# Side-chain swaps in a nanobody against DNA-deoxyinosine glycosylase

The target, DNA-deoxyinosine glycosylase from Helicobacter: MLLHPFAPSTIDRDSKVLILGSFPSVASREMGFYYAHPQNRFWKVLGALFDDEAIYLKSTKPSEEQYRQHITAQKAFLQSHSIVLWDIVQACEIQGSSDSSLKNIAFNDIFALLHISKICAIFLNGTKATTLFQQYCKNLAFPLKIQACLHYKILTPTQSLALKFTREIRIFSLPSTSPANAKYSLDSLIDSWCILLDFCG

The starting nanobody, numbered sequentially along its chain: QVKLQESGGGLVQPGGSLRLSCASSVPVSSLSFVGWYRQAPGKQRELVAGIFSSGSTIYADSVKGRFTISRDDAKNTVFLQMNSLTTEDTAVYYCNALIAYTPGYEDYWGQGTQVTVSS

Here is the predicted structure of the unmutated complex.
Amino acid sequence: MLLHPFAPSTIDRDSKVLILGSFPSVASREMGFYYAHPQNRFWKVLGALFDDEAIYLKSTKPSEEQYRQHITAQKAFLQSHSIVLWDIVQACEIQGSSDSSLKNIAFNDIFALLHISKICAIFLNGTKATTLFQQYCKNLAFPLKIQACLHYKILTPTQSLALKFTREIRIFSLPSTSPANAKYSLDSLIDSWCILLDFCG
Amino acid sequence: QVKLQESGGGLVQPGGSLRLSCASSVPVSSLSFVGWYRQAPGKQRELVAGIFSSGSTIYADSVKGRFTISRDDAKNTVFLQMNSLTTEDTAVYYCNALIAYTPGYEDYWGQGTQVTVSS
């Protein structure tokens, strides 16, 4: 049984955006922050979108000092743009970093996080995150259907009222930034993730 | 109906410590979230620290490294250990709990406990 090792990234009352993966990679768990695998394109995508070169690694074999420096910049970046990072899985059994081996899944309480914040947009990083989020919602008797990587869902006023939110919640499924997603180039990921700019800032 | 009772507030000198308690009338392990909020005079209530049913914790940046939230299921109590206090921490501290009902949540609040940091 592995436990998710991180709290949600920095949160305050003005946070607007939540980005969710499935479960952190081995590299992320070892380095103590989100998307730390040198080949994961997450920070490069956000760096390109926000014109911030301090948040992504330029080396495929970074030193501990380089990681620490970028993690500091990444935390400041998230706070300045009202972005929260978390993952859907709180606890699971997993072999290595394989998402397909996930068993005995316990979920983080995403809707509780929404209740204590002003988050109005959720961005699901990849197909597995999208499938897990739908399972989370189904387990709460609130089934949602989200087509991965091509569509998004807006909770209607009725659905928002059923969850006791007084605000519109938009939920996006985006292509995975993982290096395993060979279907997407860095440029096509940037194009797909650019919708994030409509909610940050 | 969830009832929350805060205790442990008081007067303390800068650099000192206090431990707040939030006793719950229901098992704290069944609450989706328990949060400590604070409100200084003329300011908005702000989240200080919180703990999810899973045990995951969150903290405001202003208290990270100084405050620790914890849960004792046997005592049905959530604690806030506050170290290295400054005058900026002076406020009424409120316990909040979310309890899930499908598909939503209900908020419950304690009456608050005063924390005053003064030399």
């Amino acid at each position: 049984m592995l436990l998710h090792p991180f709290a949600p990234s920095t949160i305050d009352r003005d946070s607007k955006v939540l980005i969710l993966g499935s479960f952190p990679s081995v590299a992320s768990r070892e380095m103590g922050f989100y998307y730390a695998h040198p080949q994961n394109r997450f920070w490069k995508v956000l760096g390109a979108l926000f014109d911030d070169e301090a948040i992504y690694l330029k080396s495929t074999k970074p030193s501990e000092e380089q990681y620490r420096q970028h993690i500091t910049a990444q935390k400041a970046f998230l706070q300045s743009h009202s972005i929260v990072l978390w993952d859907i899985v709180q606890a699971c059994e997993i072999q290595g970093s394989s998402d397909s081996s996930l068993k005995n899944i316990a979920f983080n309480d995403i809707f509780a996080l929404l209740h204590i914040s002003k988050i109005c947009a959720i961005f699901l990083n990849g197909t597995k995150a999208t499938t897990l989020f739908q399972q989370y919602c189904k387990n709460l008797a609130f089934p949602l259907k989200i087509q991965a990587c091509l569509h998004y869902k807006i909770l209607t006023p009725t659905q928002s009222l059923a969850l006791k939110f007084t605000r519109e919640i938009r939920i996006f499924s985006l292509p995975s930034t993982s290096p395993a997603n060979a279907k997407y180039s860095l440029d096509s990921l940037i194009d797909s993730w650019c919708i994030l700019l409509d909610f940050c800032g | 109906q969830v009832k929350l009772q805060e205790s442990g507030g008081g007067l303390v000198q800068p650099g000192g410590s206090l431990r707040l308690s939030c006793a719950s009338s229901v098992p704290v392990s069944s609450l989706s979230f328990v949060g400590w909020y604070r409100q200084a005079p003329g300011k908005q209530r702000e989240l200080v620290a919180g703990i999810f049913s899973s045990g995951s914790t969150i903290y405001a940046d202003s208290v990270k490294g100084r405050f620790t939230i914890s849960r004792d299921d046997a005592k049905n109590t959530v604690f806030l250990q506050m170290n290295s206090l400054t005058t900026e921490d002076t406020a009424v501290y409120y316990c909040n709990a979310l309890i899930a009902y499908t598909p939503g949540y209900e908020d419950y609040w304690g009456q608050g406990t005063q924390v005053t940091v003064s030399s």

All structures and binding outcomes here come from computation, and none has been measured.

## Phe52→Ile and Tyr101→His

The binder's Phe52, in CDR2, packs against target Trp86, Ala112 and Leu113, while its CDR3 Tyr101 hydrogen-bonds to target Lys164. Can smaller side chains stand in?

Predicted affinity decreases sharply, so the starting design remains the parent, the best so far. Ile52 touches target Pro8 and Trp86 but misses Ala112 and Leu113, and His101 finds no steady partner. Isoleucine may cover too little of this hydrophobic patch.

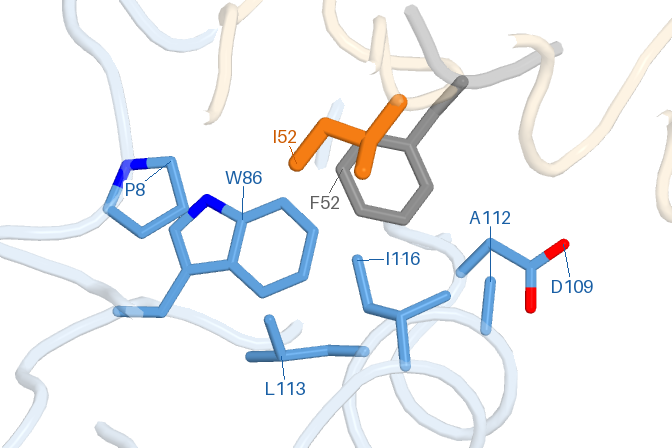
Phe52→Ile near target Trp86, Ala112 and Leu113, with the old side chain gray, the new one orange and target residues blue. In every panel, a dashed line is a polar contact in that particular model; the text goes by what most predictions agree on, which may be fewer bonds.

## Ser54→Val and Ser56→Lys

In CDR2, Ser54 rests on target Gln90, and Ser56 grazes target Trp86 and Asn108. What does extra bulk do?

The modelled interface deteriorates. Val54 still meets Gln90, and Lys56 hydrogen-bonds to target Gln90, Asn108 and the His4 backbone, but binder Tyr101 loses its hydrogen bond. The added contacts do not explain the decline.

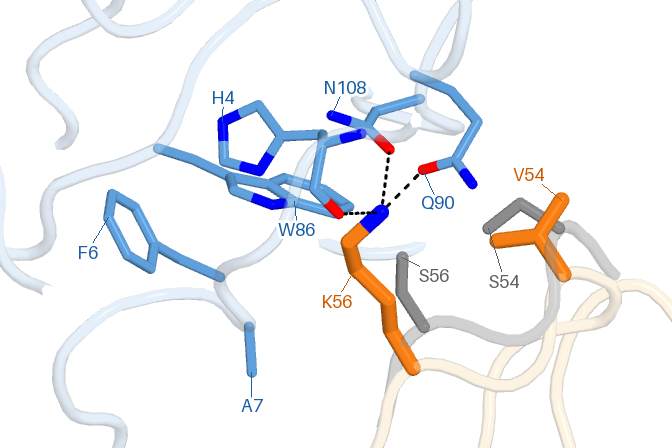
Ser54→Val and Ser56→Lys near target His4, Gln90 and Asn108.

## Phe33→Glu and Tyr105→Arg

CDR1's Phe33 leans on target Ile116. CDR3's Tyr105 lies against target Phe111, Ala112 and His115 and hydrogen-bonds to Asp109. Can charges replace these rings?

The pair is predicted to be very harmful, leaving no reliable binding pose. Charges probably suit these largely nonpolar contacts poorly.

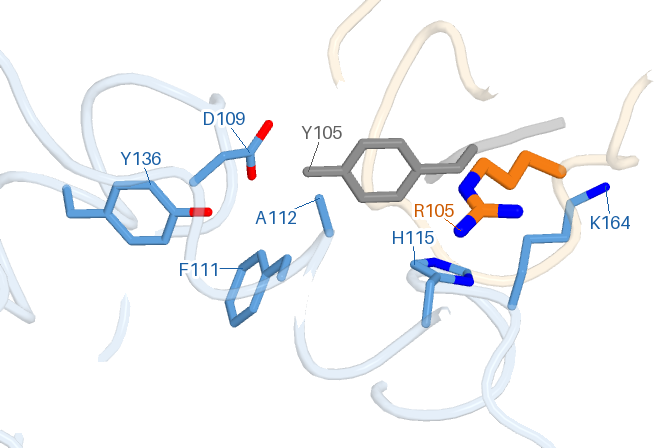
Tyr105→Arg on the parent's pose, near target Asp109 and His115.

## Ser32→Asp and Tyr105→Phe

CDR1's Ser32 brushes target Asp109 and Ala112, and Tyr105 hydrogen-bonds to both. How do a new acid and a missing hydroxyl fare?

Predicted affinity decreases steeply. Phe105 keeps the ring's packing without the hydrogen bonds, and Asp32 sits near target Asp109, where like charges probably repel.

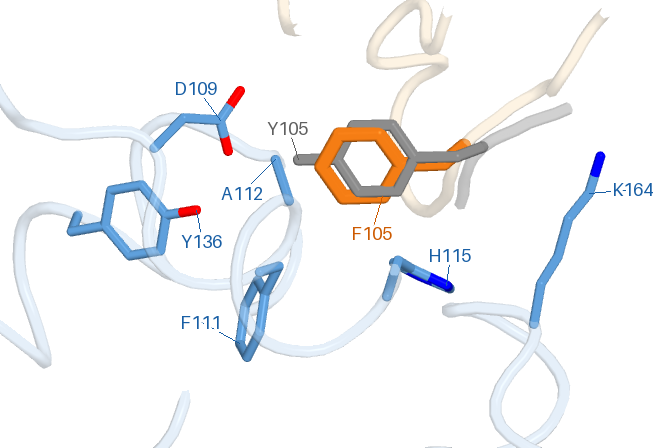
Tyr105→Phe near target Asp109, Phe111 and His115.

## Phe52→Tyr and Ser56→Leu

Phe52 and, more lightly, Ser56 both meet target Trp86. Is there room to enlarge them?

The modelled interface deteriorates badly, with no dependable pose. A hydroxyl may fit poorly in the nonpolar patch, though Leu56 could also be responsible.

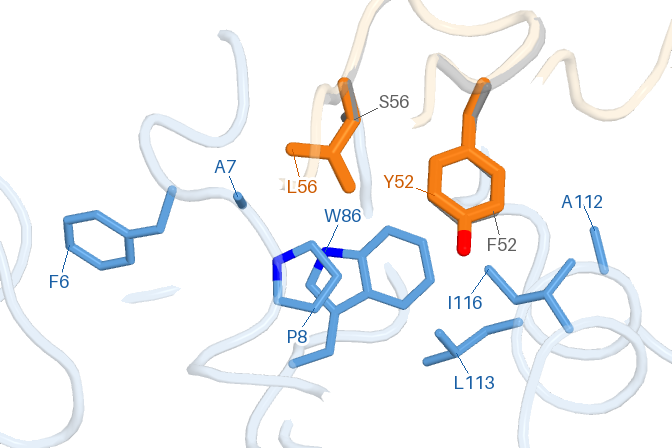
Phe52→Tyr and Ser56→Leu on the parent's pose, near target Trp86 and Leu113.

## Phe52→Thr and Ser54→Thr

What if threonine replaces both Phe52, against target Trp86, and Ser54, against target Gln90?

Predicted affinity decreases greatly, and the pose becomes uncertain. Threonine is probably too small and polar to replace the ring.

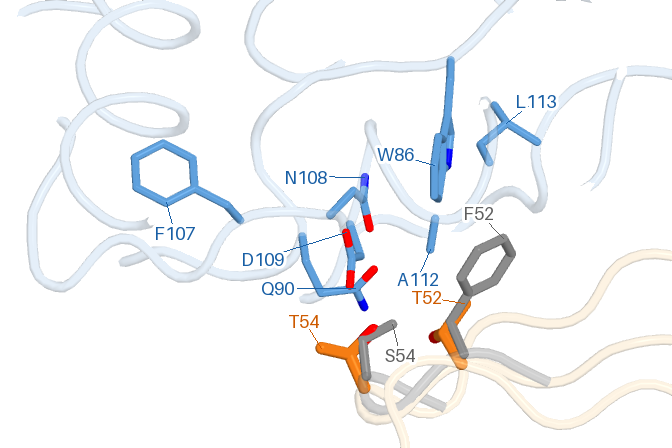
Phe52→Thr and Ser54→Thr on the parent's pose, near target Trp86 and Gln90.

## Ser32→Asp and Ser56→Asn

These serines only skim the target, Ser32 at Asp109 and Ser56 at Asn108. Are they free to change?

The swaps are predicted to be severely harmful, and no convincing pose emerges. Repulsion between binder Asp32 and target Asp109 is again a suspect.

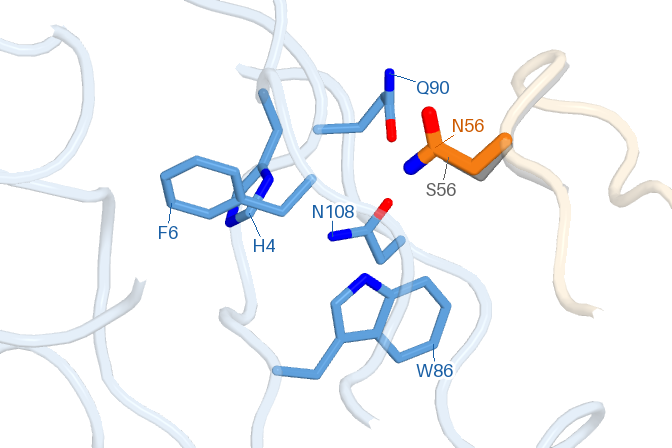
Ser56→Asn on the parent's pose, near target Trp86 and Asn108.

## Ser54→Asn and Leu98→Phe

Ser54 touches target Gln90, and CDR3's Leu98 touches target His115. What comes of a longer reach?

Predicted affinity decreases. Asn54 hydrogen-bonds to target Asn108, and Phe98 extends to target Ala112 and Ile116. However, binder Phe52 loses target Trp86 and binder Tyr101 loses Lys164, suggesting that the bulk shifts the fit.

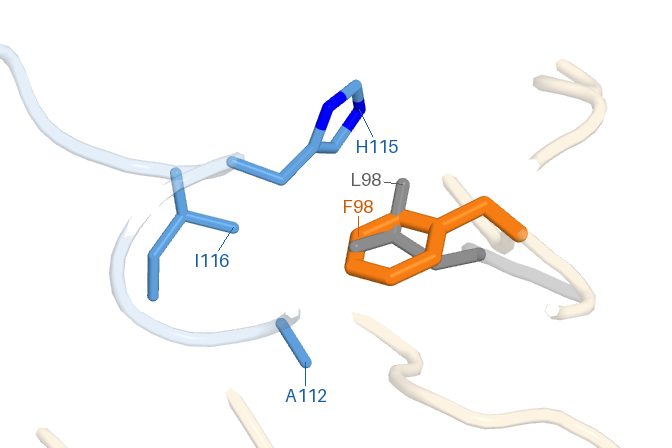
Leu98→Phe near target Ala112, His115 and Ile116.

## Phe52→Lys and Thr57→Trp

Phe52 covers target Trp86 and Leu113, while CDR2's Thr57 lightly meets target Ala7 and Pro8. Will an amine and a large ring fit?

The modelled interface deteriorates drastically, with no trustworthy pose. Burying lysine's charge is probably costly, and tryptophan may crowd its neighbors.

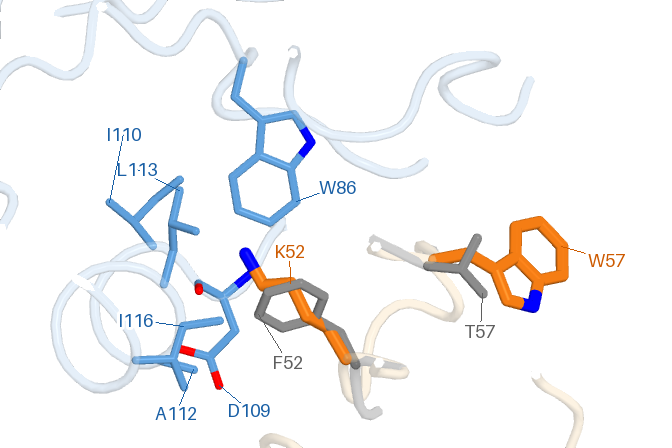
Phe52→Lys and Thr57→Trp on the parent's pose, near target Trp86 and Leu113.

## Tyr101→Asp and Tyr105→Asp

Tyr101 contacts target Lys164, and Tyr105 contacts target Asp109 and Phe111. How do acids fare here?

They are predicted to be highly harmful, and the binder has no clear placement. Any attraction to Lys164 may be outweighed by lost packing and repulsion from Asp109.

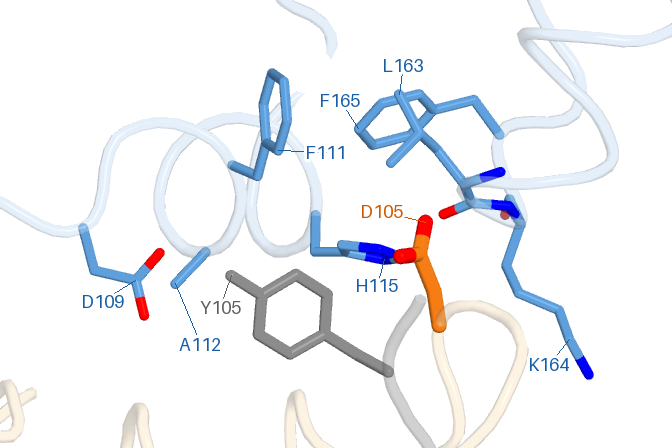
Tyr105→Asp on the parent's pose, near target Asp109, Phe111 and Lys164.

## Ser54→Gly and Tyr101→Ala

Ser54 packs on target Gln90, and Tyr101 both packs on and hydrogen-bonds to target Lys164. What happens when they are trimmed?

Predicted affinity increases, and this candidate becomes the parent. Gly54 just brushes Gln90, and Ala101 has no lasting contact, so contacts do not explain the gain. Glycine might let CDR2 bend more comfortably.

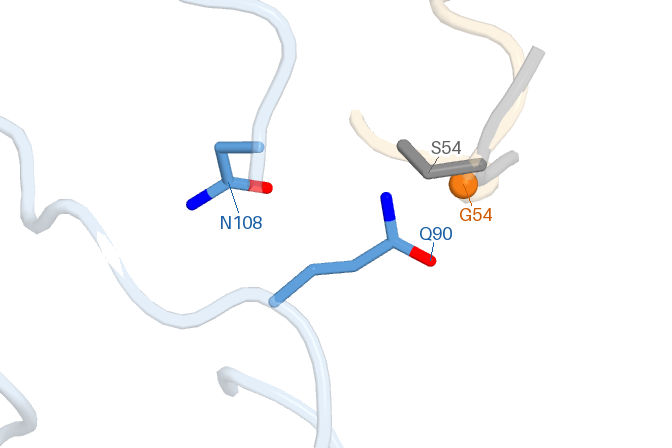
Ser54→Gly near target Gln90 and Asn108.

## Ser32→Asn and Ala100→Ile

Ser32 grazes target Asp109, and CDR3's Ala100 has no steady partner. Do larger, neutral side chains suit them?

The modelled interface improves, and both swaps carry forward. Asn32 hydrogen-bonds to Asp109, offering a donor where aspartate offered a like charge. Ile100 packs against target Phe111, Ala112 and Leu140, probably burying hydrophobic surface. Binder Ser53 also bonds to Asp109, while Tyr105 lets go of it.

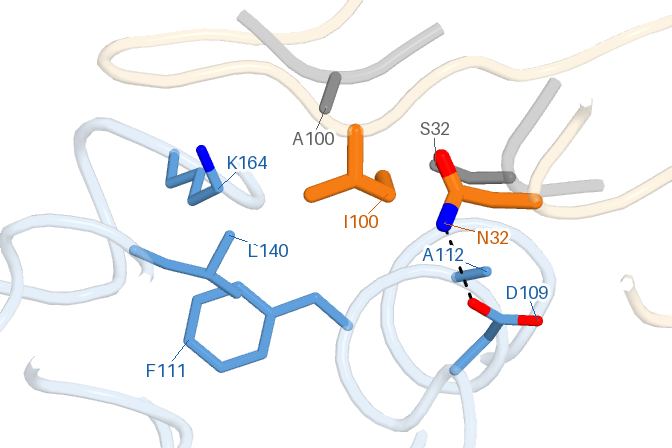
Ser32→Asn and Ala100→Ile near target Asp109, Phe111 and Leu140.

## Ile99→Leu and Tyr105→Leu

In CDR3, Ile99 makes no stable target contact, and Tyr105 now packs only on target His115. What does leucine do at both?

The pair is predicted to be helpful and joins the parent. Leu99 still lacks a steady contact. Leu105 packs on target His115 and Leu163 and forms a backbone-to-backbone hydrogen bond with Ala162, while binder Asp107 gains a salt bridge to target Lys164. A smaller hydrophobic residue may let the loop settle closer.

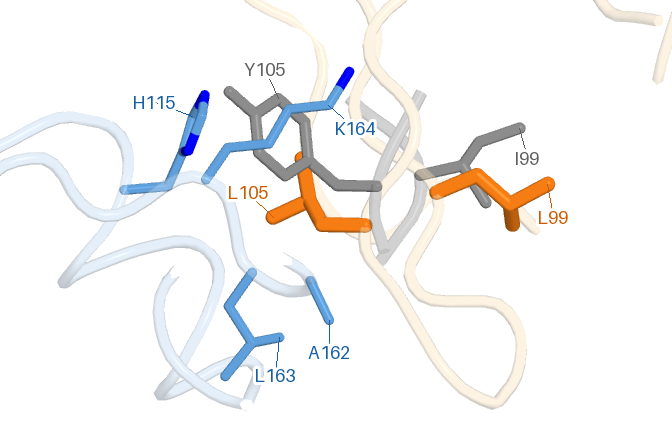
Ile99→Leu and Tyr105→Leu near target His115, Ala162 and Leu163.

## Thr57→Ala and Leu105→Val

Thr57 skims target Ala7, and Leu105 nestles against target His115 and Leu163. Does shortening them matter?

The swaps are predicted to be harmless but bring no clear gain, so the parent stays. Ala57 still skims Ala7. Val105 retains leucine's contacts and adds a backbone hydrogen bond to target Lys164, suggesting either side chain fits.

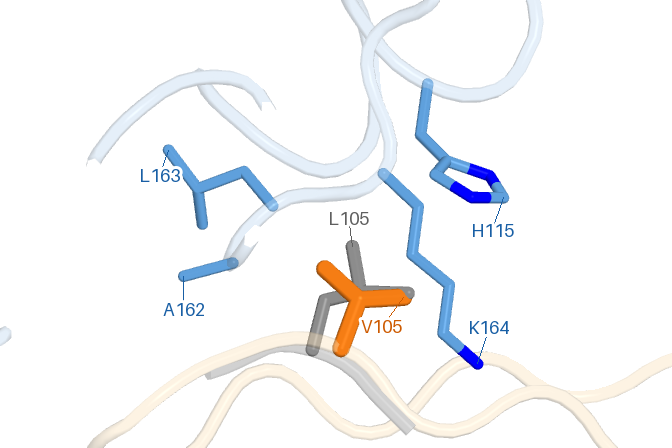
Leu105→Val near target His115, Leu163 and Lys164.

## Ser53→Phe and Glu106→Gln

CDR2's Ser53 hydrogen-bonds to target Gln90 and Asp109, while CDR3's Glu106 brushes target Lys164. What do a ring and an amide offer?

Predicted affinity decreases markedly. Phe53 loses the hydrogen bonds, Gln106 has no steady contact, and binder Phe52 slips off target Asp109 and Ile116. This polar spot probably needs a small hydrogen-bond donor.

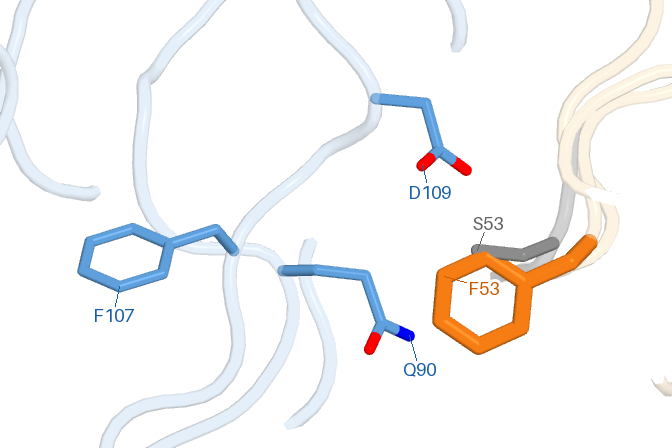
Ser53→Phe near target Gln90, Phe107 and Asp109.

## Phe52→Met and Asp107→Tyr

Phe52 now spans target Pro8, Trp86, Asp109, Ala112, Leu113 and Ile116, and CDR3's Asp107 pairs with target Lys164. Can methionine and tyrosine take over?

The modelled interface deteriorates severely, yielding no credible pose. Flexible methionine may mimic a flat ring poorly, and tyrosine cannot form the salt bridge.

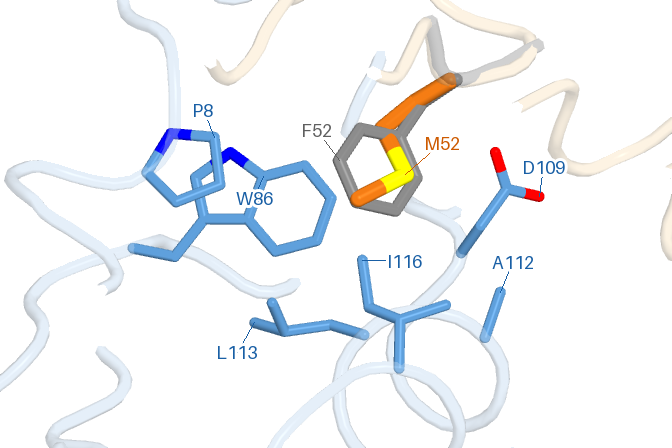
Phe52→Met on the parent's pose, near target Pro8, Trp86 and Leu113.

## Phe52→His and Gly104→Asn

Phe52 fills the patch around target Trp86, and CDR3's Gly104 grazes target Phe142 and Ala162. Are polar replacements tolerated?

Predicted affinity decreases sharply, with no settled pose. Histidine may be too polar for the patch, or asparagine may strain the loop.

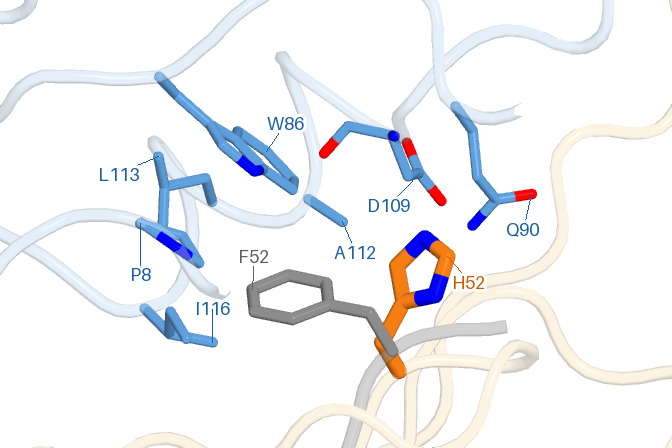
Phe52→His near target Trp86, Leu113 and Ile116.

## Ser53→Tyr and Gly54→Asn

Ser53 bonds to target Gln90 and Asp109, which Gly54 only brushes. What about larger hydrogen-bonding groups?

They are predicted to be strongly harmful. Tyr53 bonds to the backbone of target Phe107 and Asn54 to target Asn108, but serine's bonds disappear and binder Phe52 loses target Ile116. The new bonds apparently cannot compensate.

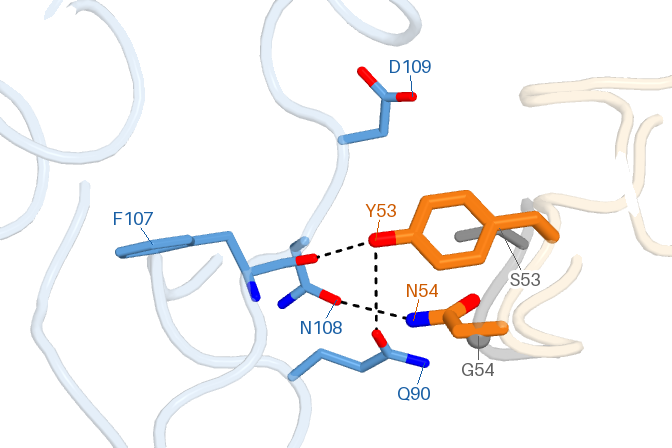
Ser53→Tyr and Gly54→Asn near target Gln90, Phe107, Asn108 and Asp109.

## The resulting design

The best design carries Ser32→Asn, Ser54→Gly, Ile99→Leu, Ala100→Ile, Tyr101→Ala and Tyr105→Leu. Its interface is modelled with confidence, and its predicted affinity far exceeds the starting nanobody's.

Its sequence: QVKLQESGGGLVQPGGSLRLSCASSVPVSSLNFVGWYRQAPGKQRELVAGIFSGGSTIYADSVKGRFTISRDDAKNTVFLQMNSLTTEDTAVYYCNALLIATPGLEDYWGQGTQVTVSS

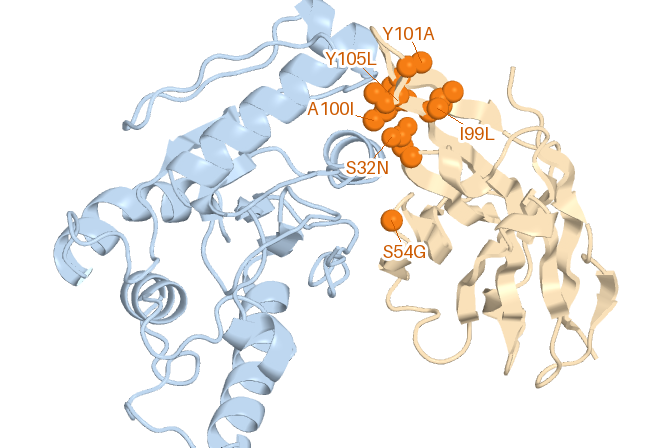
The final complex, with the target pale blue, the binder pale orange and side chains changed from the start as orange spheres.

## What this target wants

Because swaps came in pairs, individual preferences are inferences. The predictions favor a hydrophobic center, with binder Phe52 against target Trp86, Ala112 and Leu113, supported by binder Phe33 on target Ile116 and binder Ile58 on target Pro8 and Ile11. In CDR3 they favor aliphatic side chains: Leu98 on target His115, Ile100 on target Phe111 and Leu140, and leucine or valine at 105 beside target Leu163.

Around that center, the models prefer neutral donors, binder Asn32 and Ser53, facing target Asp109, and binder Asp107 opposite target Lys164. Small residues suit binder positions 54 and 101.

The predictions argue against replacing Phe52, placing an acid near target Asp109, putting charges at binder positions 33 or 105, and enlarging positions 53, 54 or 56, even when doing so adds hydrogen bonds.